Mutating an antibody Fv against a Rieske protein

The target was the Rieske (2Fe-2S) protein from Nitriliruptor.

Target sequence: MRRRSRVAVPPGTLDVAASSAVPRTPPFLEVRVAGTKVLLARRPDGSVVAFPAACPHLGQPLRKAELDGTVVTCRHHRYRYDLGDGSCVWPAGPHDEVLELHEVGEVEGRVWVRPIAARRA

Starting Fv, numbered sequentially along each chain: VH: QVQLVQSGAEVKKPGSSVKVSCKASGYTSTNRALHWVRQAPGQGLEWMGWIIEKYGWIQYNEKFKGRVTITADKSTSTAYMELSSLRSEDTAVYYCARADRKNDYWGQGTTVTVSS VL: DIQMTQSPSSLSASVGDRVTITCKASQNVYDQLAWYQQKPGKAPKSLISSATKLQSGVPSRFSGSGSGTDFTLTISSLQPEDFATYFCQQSYDDSLTFGQGTKVEIK

A model of the two together, with the target as the first chain:
């Protein structure tokens, strides 16, 4: 049984994973954040990013999305998002899909994530 | 306010090359594709290729196979499309275009006339 | 690679008419279909993205529908300023393609 240690995390955030468990490549680490599925990954600069497990486009899972640098590509519809800021970079033309990134950080070998309030379309 | 301003009209001989510029002013989204699209007189729109500057990604329409080169110069916020080995059927208006989240932006077009 | 076929190639209609233009993709493009309007001597203008999403400043008489391979642009009540050529375009593939265009003429 792992010892439950109290790591000081920012108010309103949840301790969700060991820093060592966060991958640089897919499949990404799936965690629950206040009942919502969130993926954790490392950007090329080593920082952690936390993003929704479902593509904003039509909800397809992103856990095994293709990754090129900071850009994830949904395997089904090929929507592409930059994990640096969540911006949708493909398809071409105007569109308002955004991969809404969670506030995330690391403290004492743990990853904390701030929940995002549930959103209606 | 984003604006795409293209270089002026050109008249070229068959077998030569043309290089069209597209200068962005205002906010520009270098993580979005800048497209080149042409339109021959009385014809529809034809996609030529795109570049996404932030990632160094480029795609060309296979129809042009090695005749098209798309480049960008970040220091001047200017992209270029060069079409080589010009033929009379390359006579067209050439557009650059890019979209952000809410709007699409098109250059004013550059008329290229290829005549012998 | 993905061919986009528009129908009809041209049409004539009166002010107030409902106009329907169709676009058929040679393979599934999901909702990655845009509609453009082009007036003579002007650059194209985006009307609809993602098959159904009306762009800012576009009148509500324009609407898009469909998914997969079959798409429709509808003008519910044609106005004199709607005289133009309309193009569909897919962006599912990295190699983008336009339909051949539909010219709408006002009677």
């Amino acid at each position: 049984m792992r010892r439950r240690s109290r790591v000081a995390v920012p108010p309103g955030t949840l301790d969700v994973a060991a820093s060592s468990a966060v991958p640089r490549t897919p499949p990404f680490l799936e965690v629950r954040v206040a009942g919502t599925k969130v993926l954790l990954a490392r950007r090329p600069d080593g920082s952690v990013v936390a993003f929704p497990a479902a593509c904003p486009h039509l909800g397809q899972p992103l856990r095994k999305a293709e990754l090129d640098g900071t850009v994830v590509t949904c395997r089904h519809h090929r929507y592409r998002y930059d994990l640096g800021d969540g911006s949708c970079v493909w398809p071409a033309g105007p569109h308002d899909e955004v991969l809404e990134l969670h506030e995330v950080g690391e403290v004492e070998g743990r990853v904390w994530v701030r929940p995002i309030a549930a959103r209606r379309a | 306010q984003v604006q795409l301003v293209q270089s002026g009209a050109e008249v070229k001989k068959p077998g030569s090359s043309v290089k069209v510029s597209c200068k962005a002013s205002g906010y520009t989204s270098t993580n979005r594709a800048l497209h080149w699209v042409r339109q021959a007189p009385g014809q529809g729109l034809e996609w030529m290729g795109w570049i996404i500057e932030k990632y160094g990604w480029i795609q060309y329409n296979e129809k042009f196979k090695g005749r098209v080169t798309i480049t960008a110069d970040k220091s001047t916020s200017t992209a270029y499309m060069e079409l080589s080995s010009l033929r009379s059927e390359d006579t067209a208006v050439y557009y650059c275009a890019r979209a952000d989240r809410k709007n699409d932006y098109w250059g004013q077009g550059t008329t290229v006339t290829v005549s012998s | 690679d993905i061919q986009m076929t528009q129908s009809p190639s041209s049409l004539s209609a009166s002010v107030g008419d409902r106009v329907t233009i169709t676009c058929k993709a040679s393979q599934n493009v999901y909702d990655q279909l845009a509609w453009y309007q082009q007036k003579p001597g002007k650059a194209p203008k985006s009307l609809i993205s993602s098959a159904t999403k009306l762009q800012s400043g576009v009148p509500s008489r324009f609407s898009g529908s469909g998914s997969g391979t079959d798409f429709t642009l509808t003008i519910s009540s044609l106005q004199p300023e709607d005289f133009a050529t309309y193009f569909c375009q897919q962006s599912y593939d990295d190699s983008l393609t336009f339909g051949q265009g539909t010219k709408v003429e006002i009677k």

All structures and binding effects described here were computed, and none was measured.

The first mutant, VH I52V in CDR-H2, was predicted to bind worse than the starting design, which served as the reference. Ile52 had only grazed target Trp90, and valine, one methyl group smaller, made no lasting contact. Nearby, VH Trp57 left target Asp68 and met Arg80. Isoleucine may therefore have mattered mainly as a support for its neighbors.

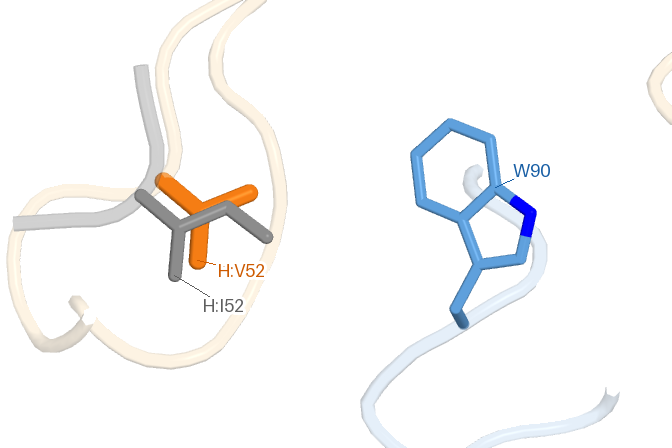
VH I52V beside target Trp90, with the old side chain in gray, the new one in orange and target residues in blue. The close-ups each come from a single predicted structure, whose polar contacts are dashed; the text goes by what most predictions agree on, which may be fewer bonds.

For VH R32S in CDR-H1, predicted affinity was far lower. The long side chain of Arg32 had rested against target Val89, whereas serine had no steady partner. The losses spread: VH Trp57 left target Asp68, and backbone hydrogen bonds from VH Arg101 to target His95 and from VL Ser91 to target Trp90 disappeared. Arginine seemed to help seat the whole interface.

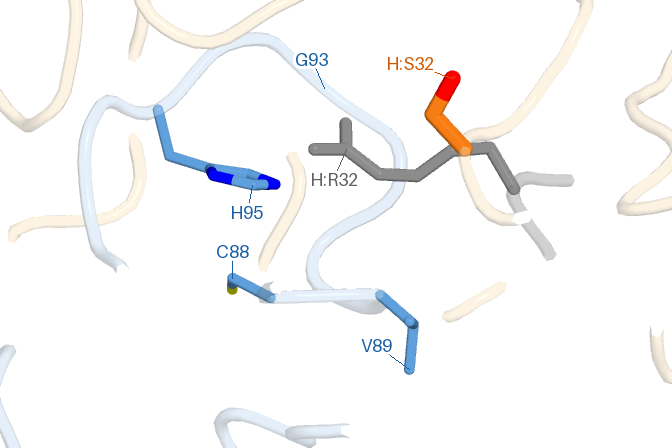
VH R32S with target Cys88, Val89, Gly93 and His95.

VH Y55M, in CDR-H2, left predicted affinity about the same. Tyr55 had covered target Val71, Asp82 and Val89 and hydrogen-bonded to Asp82. Methionine kept only the nonpolar contact with Val71, and VH His35 lost touch with target Ala92. However, VH Asn31 now formed a hydrogen bond to Asp82, which may have compensated. The reference kept its tyrosine.

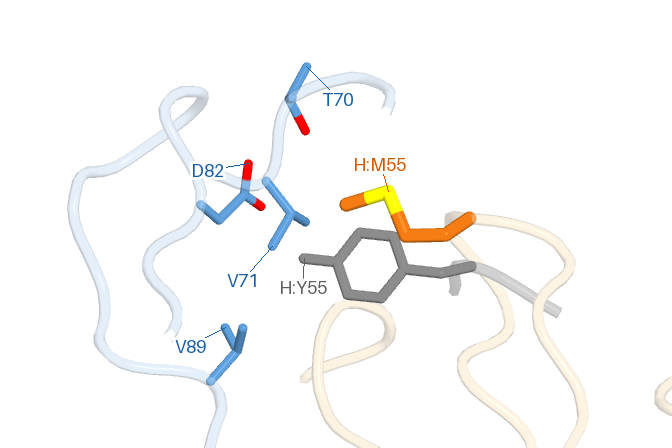
VH Y55M with target Thr70, Val71, Asp82 and Val89.

The CDR-L1 mutant VL D31S was predicted to bind about as well as the reference and was not retained. Asp31 had touched target His57 and hydrogen-bonded to it, while serine made no persistent contact. That bond apparently added little, as often happens when water can satisfy the same polar groups.

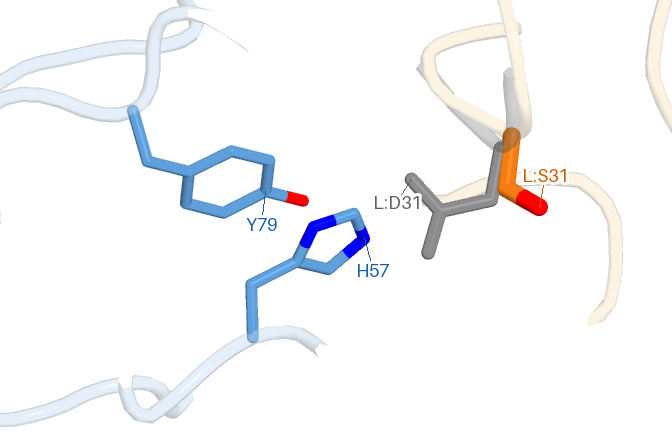
VL D31S with target His57 and Tyr79.

With VL L96K in CDR-L3, the Fv was predicted to bind far worse. Leu96 had lain against the indole ring of target Trp90. The mutant could not be docked reliably, so its contacts were unknown. A plausible explanation was the cost of bringing a charged amine into a site suited to a hydrocarbon side chain.

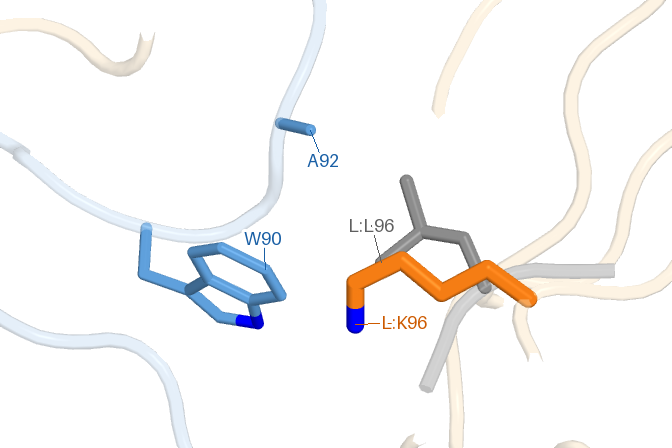
VL L96K, superimposed on the reference pose, with target Trp90 and Ala92.

VH R32N gave a far lower predicted affinity. In place of the reference arrangement, with Arg32 against target Val89, no trustworthy binding mode emerged. Asparagine, like serine, is polar but short and uncharged. Together the two mutants suggested that this position needed the reach of arginine, its charge, or both.

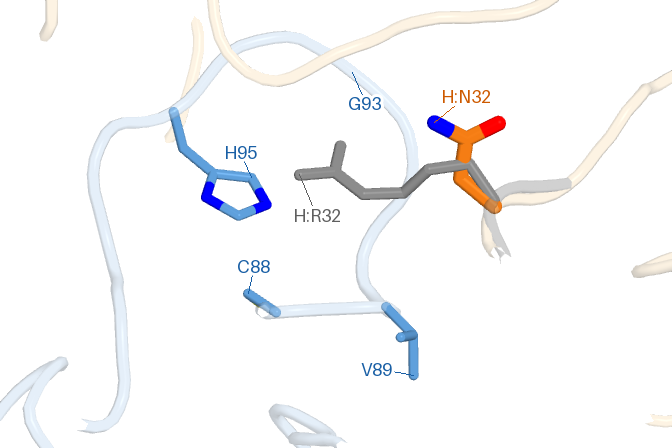
VH R32N with target Cys88, Val89, Gly93 and His95.

The mutant VH W57I, in CDR-H2, was predicted to bind far worse. Trp57 had spanned Asp68 and Val71 in the target's strands, and without it the position of the Fv became uncertain. Hydrophobicity alone seemed insufficient, perhaps because a compact, branched side chain could not cover the same surface as a broad, flat ring.

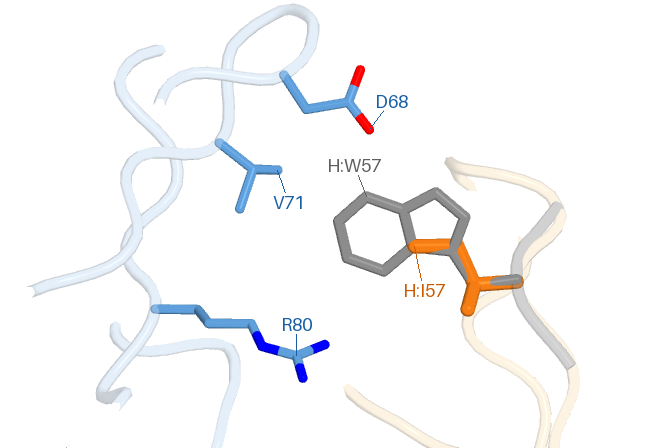
VH W57I with target Asp68, Val71 and Arg80.

Predicted affinity was essentially unchanged by VH K102R in CDR-H3. Lysine and arginine each merely brushed target Pro94. Exchanging one long, positive side chain for another created no new interaction, and the starting design remained the reference.

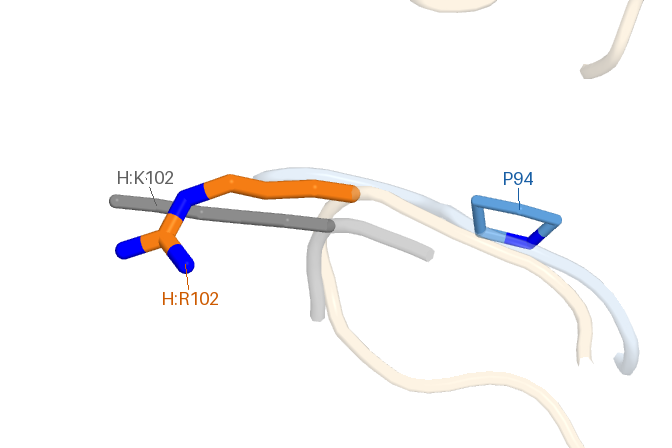
VH K102R beside target Pro94.

VL S91E, in CDR-L3, was predicted to bind better. Ser91 had used its backbone to hydrogen-bond to target Trp90. Glutamate preserved that bond and reached farther, lying against target Pro91 and hydrogen-bonding to His95. VH Arg32 also gained a hydrogen bond to the backbone of target Ala92. The longer side chain probably helped by offering methylene groups to the proline and a carboxylate to the histidine. This mutant became the reference.

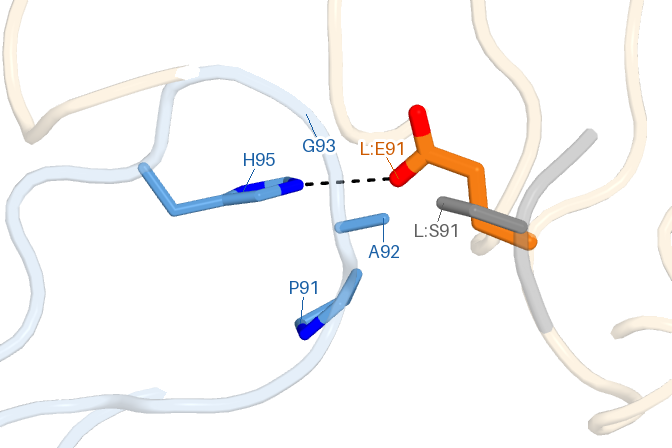
VL S91E with target Pro91, Ala92, Gly93 and His95.

Against this new reference, VH W50I in CDR-H2 had a far lower predicted affinity. Isoleucine still touched target Trp90, as Trp50 had, but the surroundings changed. VH Arg32 lost its contact with target Val89 and its hydrogen bond to the Pro91 backbone, and VH Trp57 shifted from target Asp68 to Arg80. The large ring probably held these neighbors in place, so preserving its direct contact was not enough.

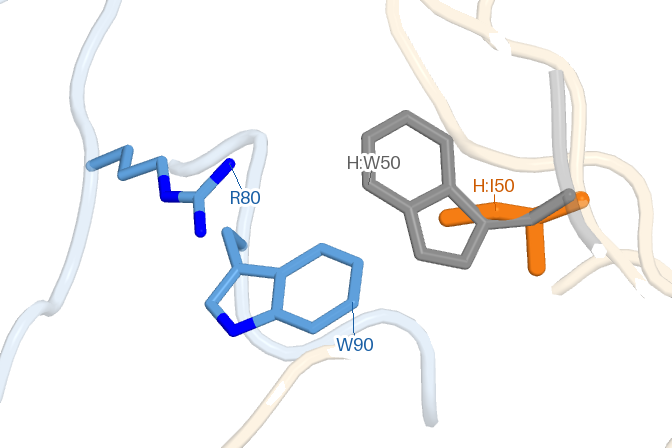
VH W50I with target Arg80 and Trp90.

The CDR-L1 mutation VL Q32I raised predicted affinity. In the reference, Gln32 had hydrogen-bonded to the backbone of target His77 and leaned on Tyr79. Isoleucine gave up the hydrogen bond but fitted against both Tyr79 and Pro91. These rings present largely nonpolar surfaces, and covering them with a hydrocarbon was apparently worth more than the lost bond. The design carrying both VL S91E and VL Q32I became the reference.

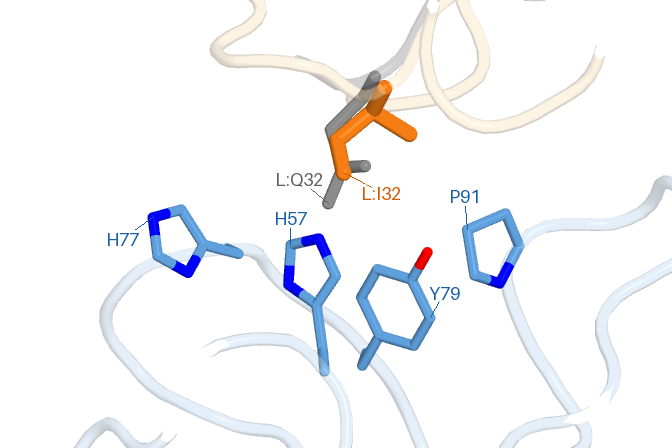
VL Q32I with target His57, His77, Tyr79 and Pro91.

VH A99Q, in CDR-H3, was predicted to bind worse than that double mutant. Glutamine met target Gly93 and Pro94 just as alanine had, and VH Arg32 gained a hydrogen bond to the backbone of target Cys88. However, VH Tyr55 no longer lay against target Asp82, VH Trp57 left Asp68, and VL Glu91 lost its backbone bond to Trp90. The extra bulk may have displaced a target loop that fitted closely over alanine.

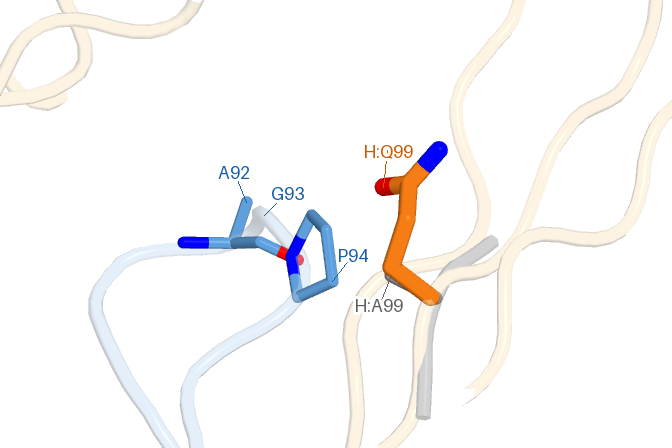
VH A99Q with target Ala92, Gly93 and Pro94.

For VL Y92F in CDR-L3, predicted affinity hardly changed. Phenylalanine sat against target His77 and Arg78 as tyrosine had, suggesting that the hydroxyl group was dispensable. VL Asp31 and Ile32 gained contact with target His57, without evident benefit. The mutation was not carried forward.

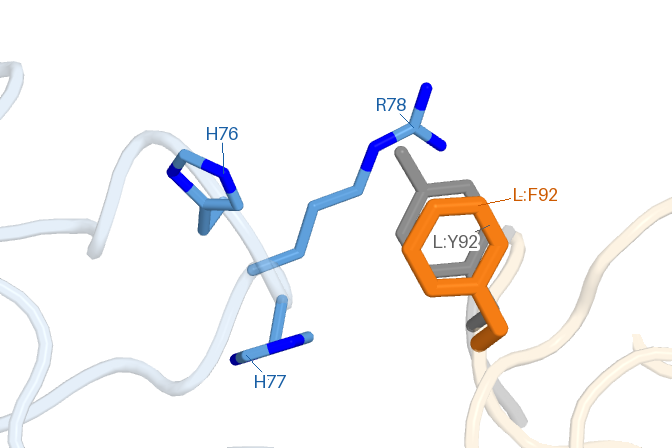
VL Y92F with target His76, His77 and Arg78.

VH W57D was predicted to bind worse than the reference. Aspartate lost the contacts of tryptophan with target Asp68 and Val71 and made only glancing contact with Arg80, while VH His35 parted from target Ala92. Despite its opposite charge, Arg80 provided no salt bridge. As with isoleucine here, the likely problem was the missing ring surface.

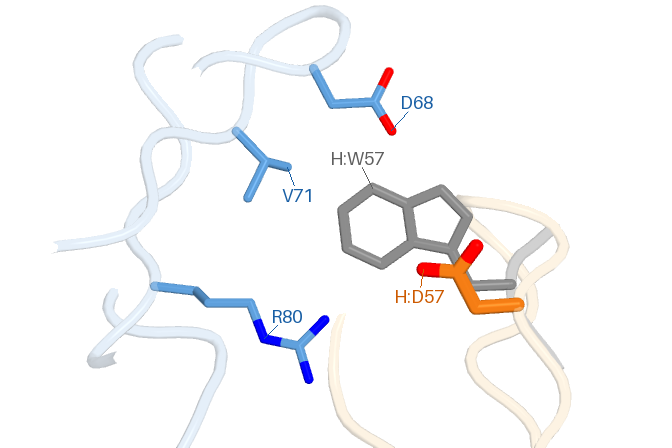
VH W57D with target Asp68, Val71 and Arg80.

The best design overall thus combined VL S91E and VL Q32I with an unchanged VH. It was predicted to bind far better than the starting Fv, and its interface was modelled with confidence.

Final Fv: VH: QVQLVQSGAEVKKPGSSVKVSCKASGYTSTNRALHWVRQAPGQGLEWMGWIIEKYGWIQYNEKFKGRVTITADKSTSTAYMELSSLRSEDTAVYYCARADRKNDYWGQGTTVTVSS VL: DIQMTQSPSSLSASVGDRVTITCKASQNVYDILAWYQQKPGKAPKSLISSATKLQSGVPSRFSGSGSGTDFTLTISSLQPEDFATYFCQQEYDDSLTFGQGTKVEIK

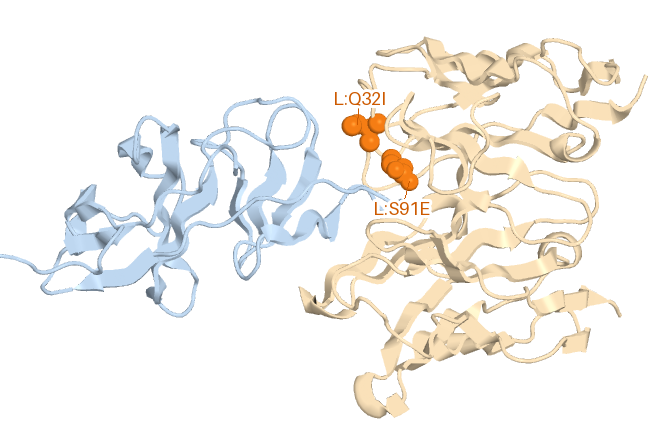
The whole final complex, with the target in pale blue, the Fv in pale orange and the side chains that differ from the start as orange spheres.

For this target, the predictions favored a binder that closely enclosed the stretch from Val89 to His95, where a strand runs into a loop. Target Trp90 was best served by a large aromatic residue at VH 50 and a nonpolar one, leucine, at VL 96. Arginine was preferred at VH 32, where it lay along target Val89 and, in the final model, bonded to the backbone of Pro91, Ala92 and Gly93. Glutamate at VL 91 reached target His95, hydrophobic isoleucine at VL 32 covered Tyr79 and Pro91, and small alanine at VH 99 accommodated Gly93 and Pro94. Beside this core, the predictions favored tryptophan at VH 57 over target Asp68 and Val71, with isoleucine nearby at VH 52.

Salt bridges from VH Lys54 to target Asp82, VL Asp94 to Arg80 and VL Lys53 to Glu97 were also modelled, but their importance was not tested. VH 55, VH 102, VL 31 and VL 92 each tolerated the one substitution tried. The changes to avoid, according to the predictions, were shrinking VH Arg32, Trp50, Ile52 or Trp57, enlarging VH Ala99, and placing a positive charge at VL 96 beside target Trp90.